Substitutions in a minibinder against methylated-DNA–protein-cysteine methyltransferase

The target is a bacterial methylated-DNA–protein-cysteine methyltransferase.

Target sequence: MTKLFTASFKSPLGFMEVTSTKTHIKGLRFNKGPVKNISDEIPQVLSKCLTQLAEYFGGERKSFSIPVKMEGTPFQQKVWQELQRIPHGKTLSYGELAKKIGNPKASRAVGMANNRNKVSVIVPCHRVIGGDGKLVGYASGLSYKEWLLDHEGIDLESLTFENLLPQ

Starting binder sequence: EIPVRVREEPRREDGRRFLEVEIETDDGDELAVRLDDDLADGELEEVSVRPTESGKFYVVYVVQVDEDGNRSLWADAVPRSRRRQ

The two are predicted to dock like this:
């Protein structure tokens, strides 16, 4: 199989583990500490990713120019590709995302694909919210998701207000 | 990458040990990275610095070796220093 390369990024939310091939980012997730027993080689895509993460968390970068490749079904690929089109500081509901991929009845399946995203932040699954007024249940990830949305300038109180006023 | 000089300064704050890694770039900017807890005990094998595209931050890359010989690579983003002040 393809050789994978790993590095860590020290973010305001803790260490993030970044994995890549020589050409594509394959994974980005939060971890308790820096990854140990790394290879000696650091591919250019990996160092570029670390730089762009630094710019994102520093508030200077609003979009990534990093090639990403995740394994998944054609449906999952459509979801992850559409996620990457959600602009910095904007959100979609799961229902809106389902409509954008051409399957408006697939909100639950879209939510499942969103949760299987292996490249957090760069593939912005945090920008998708509940469309039925259910923001509750972001268990261990809620404060993480809230931090990223707040970092992007999204007024969390405004989102909650709109969802709680279905009128 | 830019050329840097690195100095390790053991420090204490509120009874906790940490290592302050002081970095001076060739053009005179000063940076620091703080290594807390178990990271403070590791040996610095390599420190590299690269400015971000905006130029408002440096990315600091650190290769450490712990007491068991395990290597780690991590990066941190550090705002450019107040050197020009």
């Amino acid at each position: 199989m393809t050789k994978l390369f790993t590095a860590s990024f020290k973010s305001p939310l803790g260490f993030m583990e970044v994995t890549s091939t020589k050409t594509h980012i394959k994974g980005l997730r939060f971890n308790k500490g820096p990854v140990k027993n790394i290879s000696d080689e650091i591919p250019q895509v990996l160092s570029k990713c670390l730089t762009q993460l630094a710019e994102y968390f520093g508030g200077e970068r609003k979009s990534f120019s990093i090639p990403v490749k995740m394994e998944g079904t054609p449906f999952q690929q459509k979801v992850w590709q559409e996620l990457q089109r959600i602009p910095h500081g904007k959100t979609l509901s799961y229902g809106e995302l389902a409509k954008k991929i051409g399957n408006p009845k697939a909100s639950r399946a879209v939510g499942m694909a969103n949760n299987r995203n292996k490249v957090s932040v760069i593939v912005p699954c945090h920008r998708v919210i509940g469309g039925d007024g259910k923001l509750v249940g972001y268990a261990s990830g809620l404060s993480y998701k809230e931090w990223l949305l707040d970092h992007e300038g999204i007024d969390l109180e405004s989102l909650t207000f709109e969802n709680l006023l279905p009128q | 990458e830019i050329p840097v000089r690195v100095r390790e300064e053991p420090r204490r704050e509120d009874g906790r040990r940490f290592l302050e890694v002081e970095i001076e770039t060739d053009d005179g900017d000063e940076l620091a990275v703080r290594l807390d807890d178990d990271l403070a005990d590791g040996e610095l094998e390599e420190v590299s610095v690269r400015p971000t595209e905006s130029g408002k931050f440096y990315v600091v890359y650190v290769v450490q070796v712990d007491e068991d010989g395990n290597r780690s690579l991590w990066a941190d983003a550090v705002p450019r220093s107040r050197r020009r002040q």

All structures and binding effects described here are computed predictions, not measurements.

Mutant 1. The substitution is L39→D, and predicted affinity for the target falls sharply. In the parent, here the starting design, binder loop residue L39 rests against target F15 and P34. With aspartate, the binder cannot be placed reliably, probably because a short, charged side chain suits this nonpolar patch poorly. L39 stays.

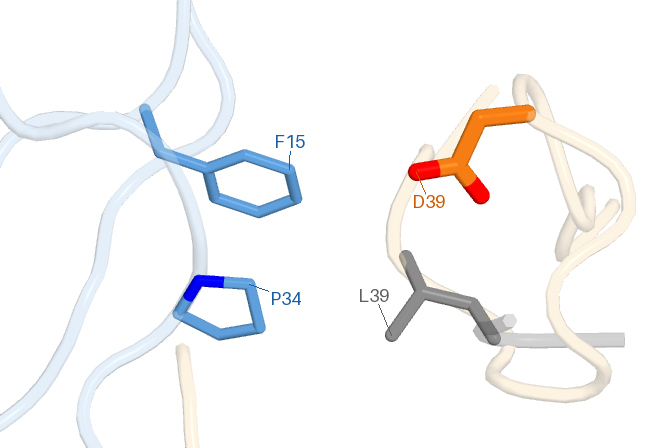
L39→D is overlaid on the parent's pose, with the old side chain in gray, the new one in orange, and target F15 and P34 in blue. Dashes in these pictures mark polar contacts in a single prediction; the text goes by what most predictions agree on, which may be fewer bonds.

Mutant 2. Under Y61→L/N70→F, predicted binding is far worse. The parent's Y61 touches target L50 and hydrogen-bonds to T51 on the same helix, while binder N70 lies against target loop residues K36 and N37. The mutant has no dependable bound structure, and either substitution could be responsible. Both are dropped.

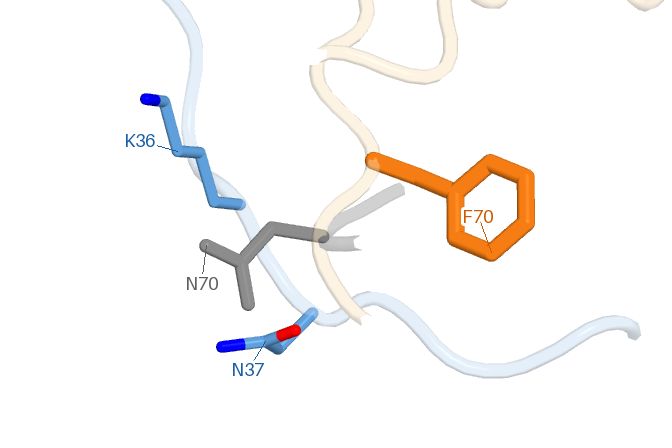
N70→F is overlaid on the parent's pose beside target K36 and N37.

Mutant 3. With D38→E, the interface is predicted to be about as good as the parent's. Binder D38 has no stable partner on the target, whereas the longer glutamate forms a salt bridge with target K36. An ion pair may gain little when water competes for both charges. The parent is kept.

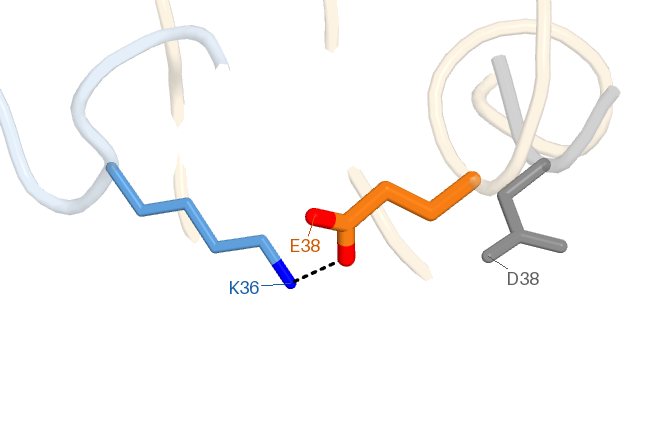
D38→E is shown with target K36.

Mutant 4. Should D76→L be made, recognition of the target is expected to improve. D76, on the binder's sixth strand, both touches target K10 and forms a salt bridge with it. Leucine keeps only the packing, and binder R34 also loses its backbone hydrogen bond to that lysine. Nonpolar contact with the lysine's hydrocarbon stem may be worth more here than charge pairing. This mutant becomes the parent.

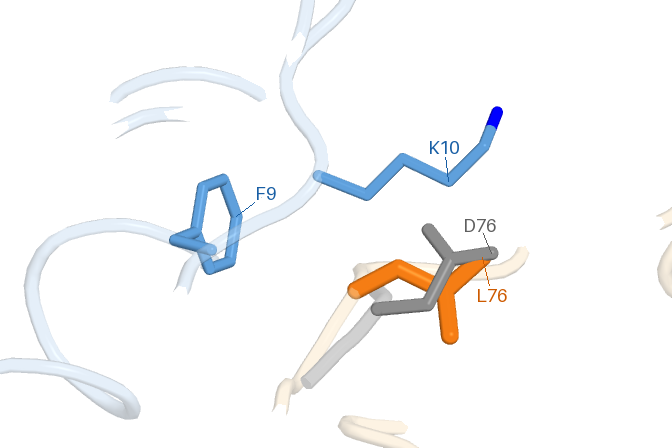
D76→L is shown with target F9 and K10.

Mutant 5. Following D66→Q/R71→D, the complex shows severely impaired predicted binding. In the parent, binder D66 pairs with target K36, and binder R71 pairs with target D40 while its backbone bonds to that of target N37. No convincing bound arrangement emerges for the mutant, plausibly because both salt bridges are removed and an acid would face target D40. Neither substitution is kept.

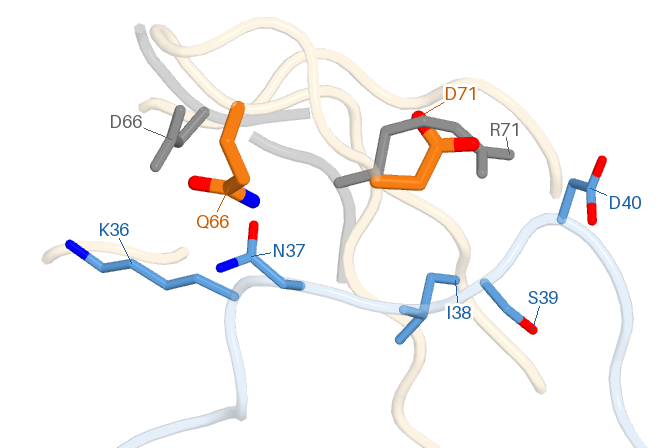
D66→Q/R71→D is shown along target residues K36 to D40.

Mutant 6. Next to the parent, the E53→R/V62→L variant is predicted to bind about equally well. Binder E53 sits near target E55, and the arginine replacing it sits near target R61, apparently trading one repulsion for another. Binder position 62 makes no lasting target contact either way, and binder F57 loses touch with target E60. The parent stands.

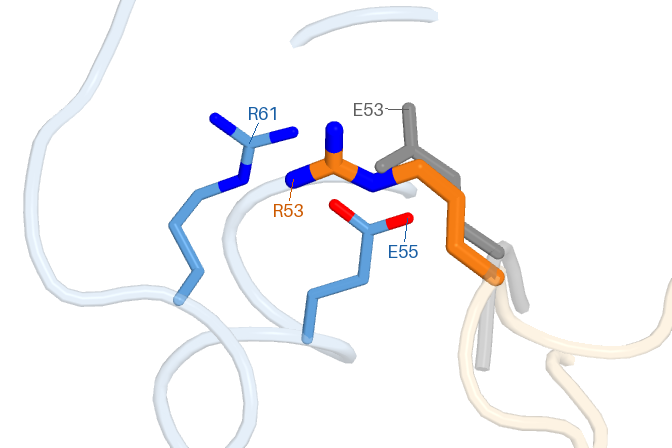
E53→R is shown with target E55 and R61.

Mutant 7. The substitutions are Y61→G/D66→A, and predicted affinity worsens. Glycine gives up the tyrosine's contacts with target L50 and T51, and alanine gives up the salt bridge to target K36. Binder N70 also parts from K36, and binder W74 from target F15 and P34, suggesting a wider loosening. The pair is discarded.

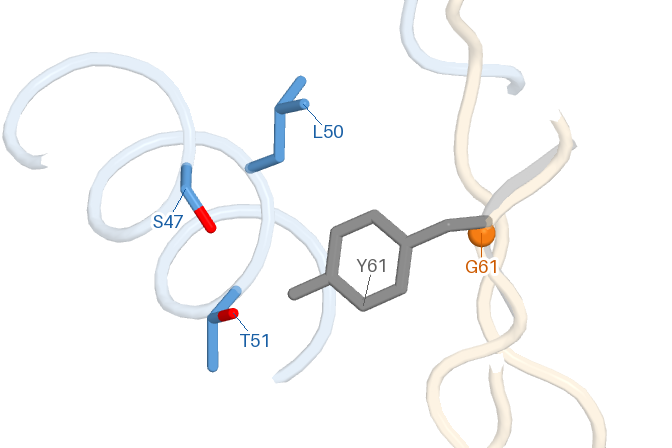
Y61→G is shown with target S47, L50 and T51.

Mutant 8. Under L76→V, predicted binding is essentially unaffected. Valine lies against target K10 as leucine does, and binder R71 adds a backbone hydrogen bond with target I38. Either aliphatic side chain seems adequate beside the lysine. The parent keeps L76.

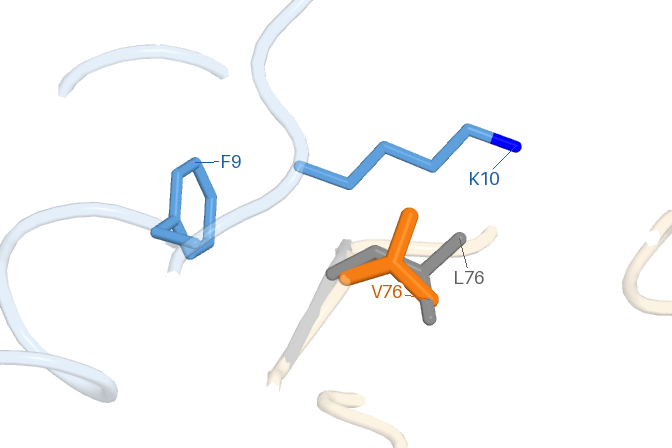
L76→V is shown with target F9 and K10.

Mutant 9. With L39→K/K56→I, the interface is predicted to be weaker than the parent's. Lysine at binder position 39 still reaches target P34 but loses F15, while binder position 56 only grazes target E60 before and after. The lost contact with the aromatic ring is the likelier cause, though the substitutions are not tested separately. Both are dropped.

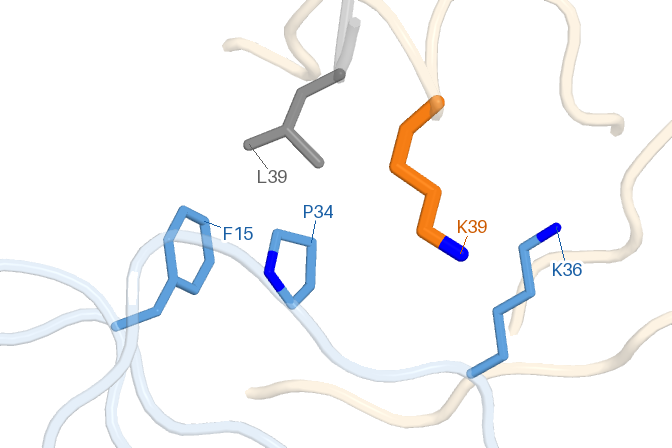
L39→K is shown with target F15, P34 and K36.

Mutant 10. Should R34→E/W74→Q be made, recognition is expected to deteriorate greatly. Binder R34 has no persistent target contact in this parent, but binder W74 spans target S8, K10, F15 and P34. The mutant's position on the target is uncertain. Glutamine probably cannot replace the broad indole ring, although the charge reversal may contribute. The parent is retained.

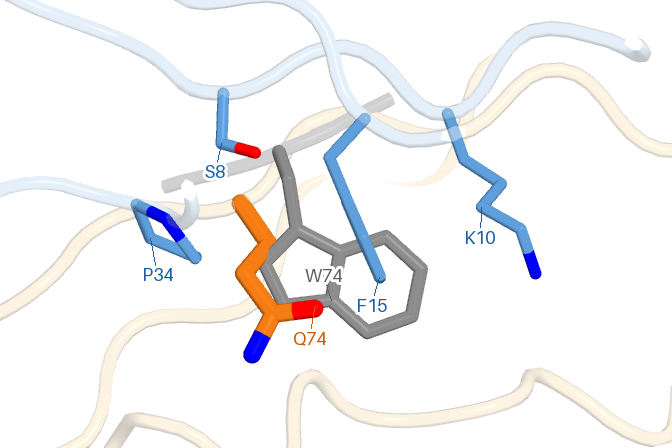
W74→Q is shown with target S8, K10, F15 and P34.

Mutant 11. Following F57→L/Y61→F, the complex shows improved predicted binding. On the binder's fifth strand, L57 preserves the contacts with target G58 and E60, and F61 stays against target L50 without the hydrogen bond to T51. The tyrosine hydroxyl thus appears dispensable, but the contacts do not explain the gain or assign it to either substitution. Both join D76→L in the new parent.

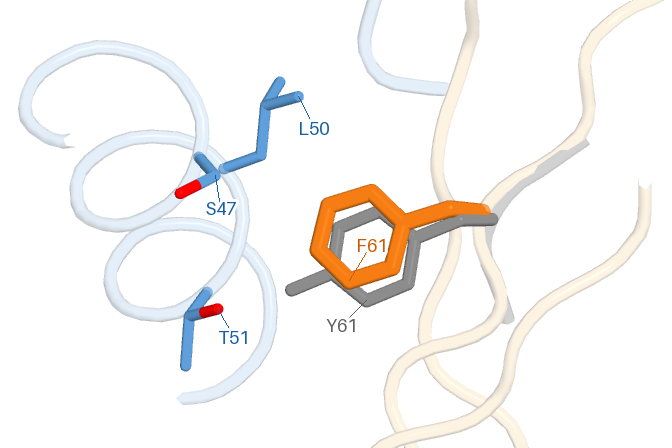
Y61→F is shown with target S47, L50 and T51.

Mutant 12. Next to the parent, the V47→E/R50→E variant is predicted to bind far worse. Binder position 47 has no regular target contact in either form, and binder R50 only brushes target S47 and T51, which its replacement no longer does. Elsewhere, binder L39 leaves target F15 and P34, binder D38 meets F15 instead, and binder N70 loses a hydrogen bond to target N37. The added acids may distort the binder's fourth strand and nearby loops. Neither is carried forward.

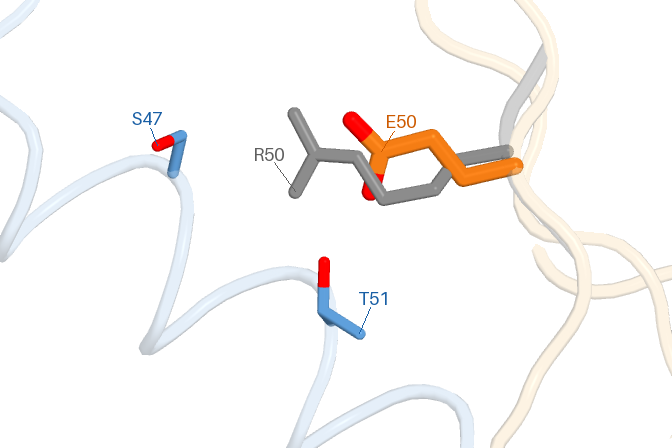
R50→E is shown with target S47 and T51.

Mutant 13. The substitution is L39→D, now on the current parent, and predicted affinity drops steeply. The leucine that covers target F15 and P34 is gone, and again no trustworthy complex results. The substitutions adopted elsewhere apparently cannot compensate, so L39 stays.

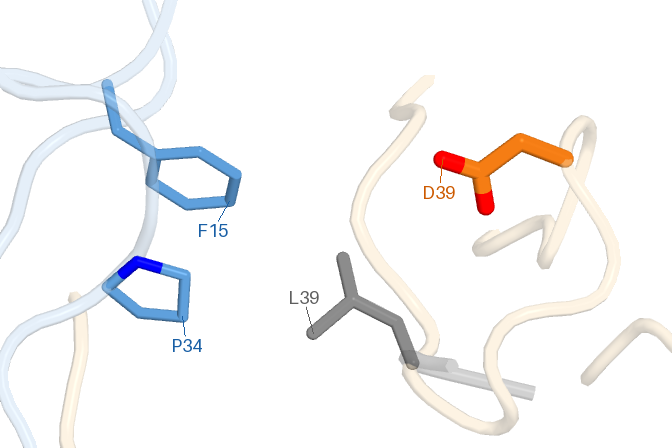
L39→D is overlaid on the parent's pose beside target F15 and P34.

Mutant 14. Under V47→E/V63→R, predicted binding is worse. Neither binder valine consistently touches the target, nor does the new E47. Binder R63 gains a hydrogen bond to the backbone of target D40, while binder W74 loses contact with target K10. Mutant 12 shares V47→E, which casts suspicion on replacing this strand-favoring valine without proving it responsible. The parent is unchanged.

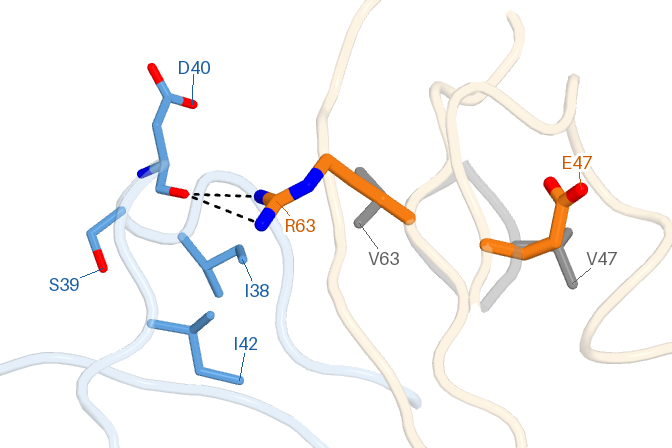
V47→E/V63→R is shown with target I38, S39, D40 and I42.

Mutant 15. With S72→T/L76→Y, the modelled interface is weaker than the parent's. Binder position 72 exchanges packing against target P34 for glancing contacts with V35, K36 and I38. Binder Y76 still meets target K10, but binder W74 no longer does, and binder N70 loses its hold on target N37. The bulkier residues may displace the sixth strand, outweighing a new salt bridge between binder E53 and target R61. Both are dropped.

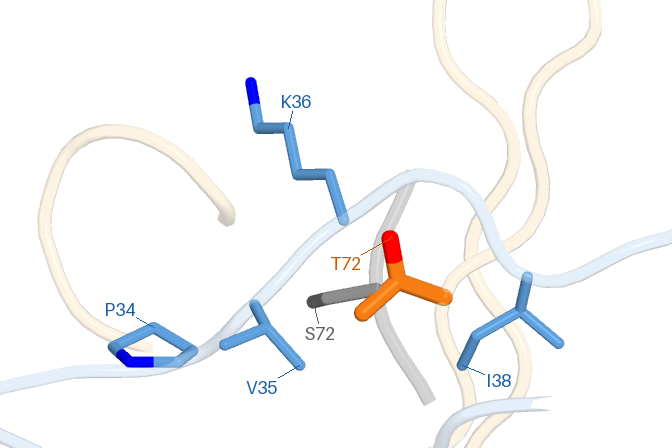
S72→T is shown with target P34, V35, K36 and I38.

Mutant 16. Should D37→G/V63→R be made, recognition is expected to improve. Unlike valine, binder R63 hydrogen-bonds to the backbone of target D40, this time with binder V47 intact. Binder position 37 has no stable target contact before or after, though glycine might relax the loop carrying L39. Either substitution could supply the gain, and both are kept.

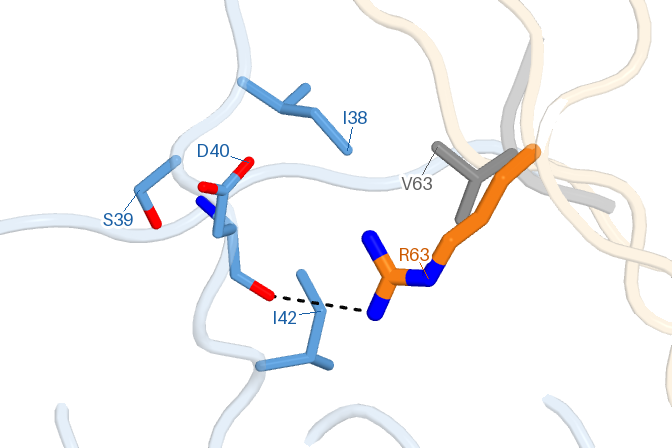
V63→R is shown with target I38, S39, D40 and I42.

Mutant 16 is the best design overall. It carries D37→G/F57→L/Y61→F/V63→R/D76→L and is predicted to bind far better than the starting design, with a confidently modelled interface.

Final binder sequence: EIPVRVREEPRREDGRRFLEVEIETDDGDELAVRLDGDLADGELEEVSVRPTESGKLYVVFVRQVDEDGNRSLWALAVPRSRRRQ

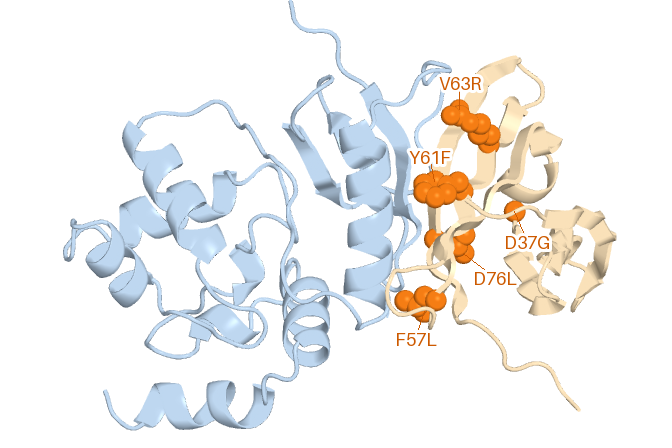
The final complex shows the target in pale blue, the binder in pale orange, and the side chains that differ from the start as orange spheres.

The predictions favor a binder whose sixth strand pairs with the target backbone, joining binder R71 to target N37 and I38, and binder L73 and A75 to target S8 and K10. Around this pairing they favor nonpolar side chains: binder L39 and W74 over target F15 and P34, and leucine or valine at binder position 76 beside target K10. Toward the target helix, they favor a ring at binder position 61 against target L50, with phenylalanine there and leucine at 57 the best combination tried.

Along the target loop, the favored contacts are polar: salt bridges from binder D66 to target K36 and from binder R71 to target D40, plus a hydrogen bond to the D40 backbone from binder R63, adopted together with G37.

The predictions argue most clearly against aspartate at binder position 39. From paired substitutions only, they also discourage lysine there, shrinking binder positions 61 or 74, removing the two loop salt bridges, placing acids at 47 and 50, and enlarging 72 and 76 together. An extra salt bridge alone does not guarantee a predicted gain.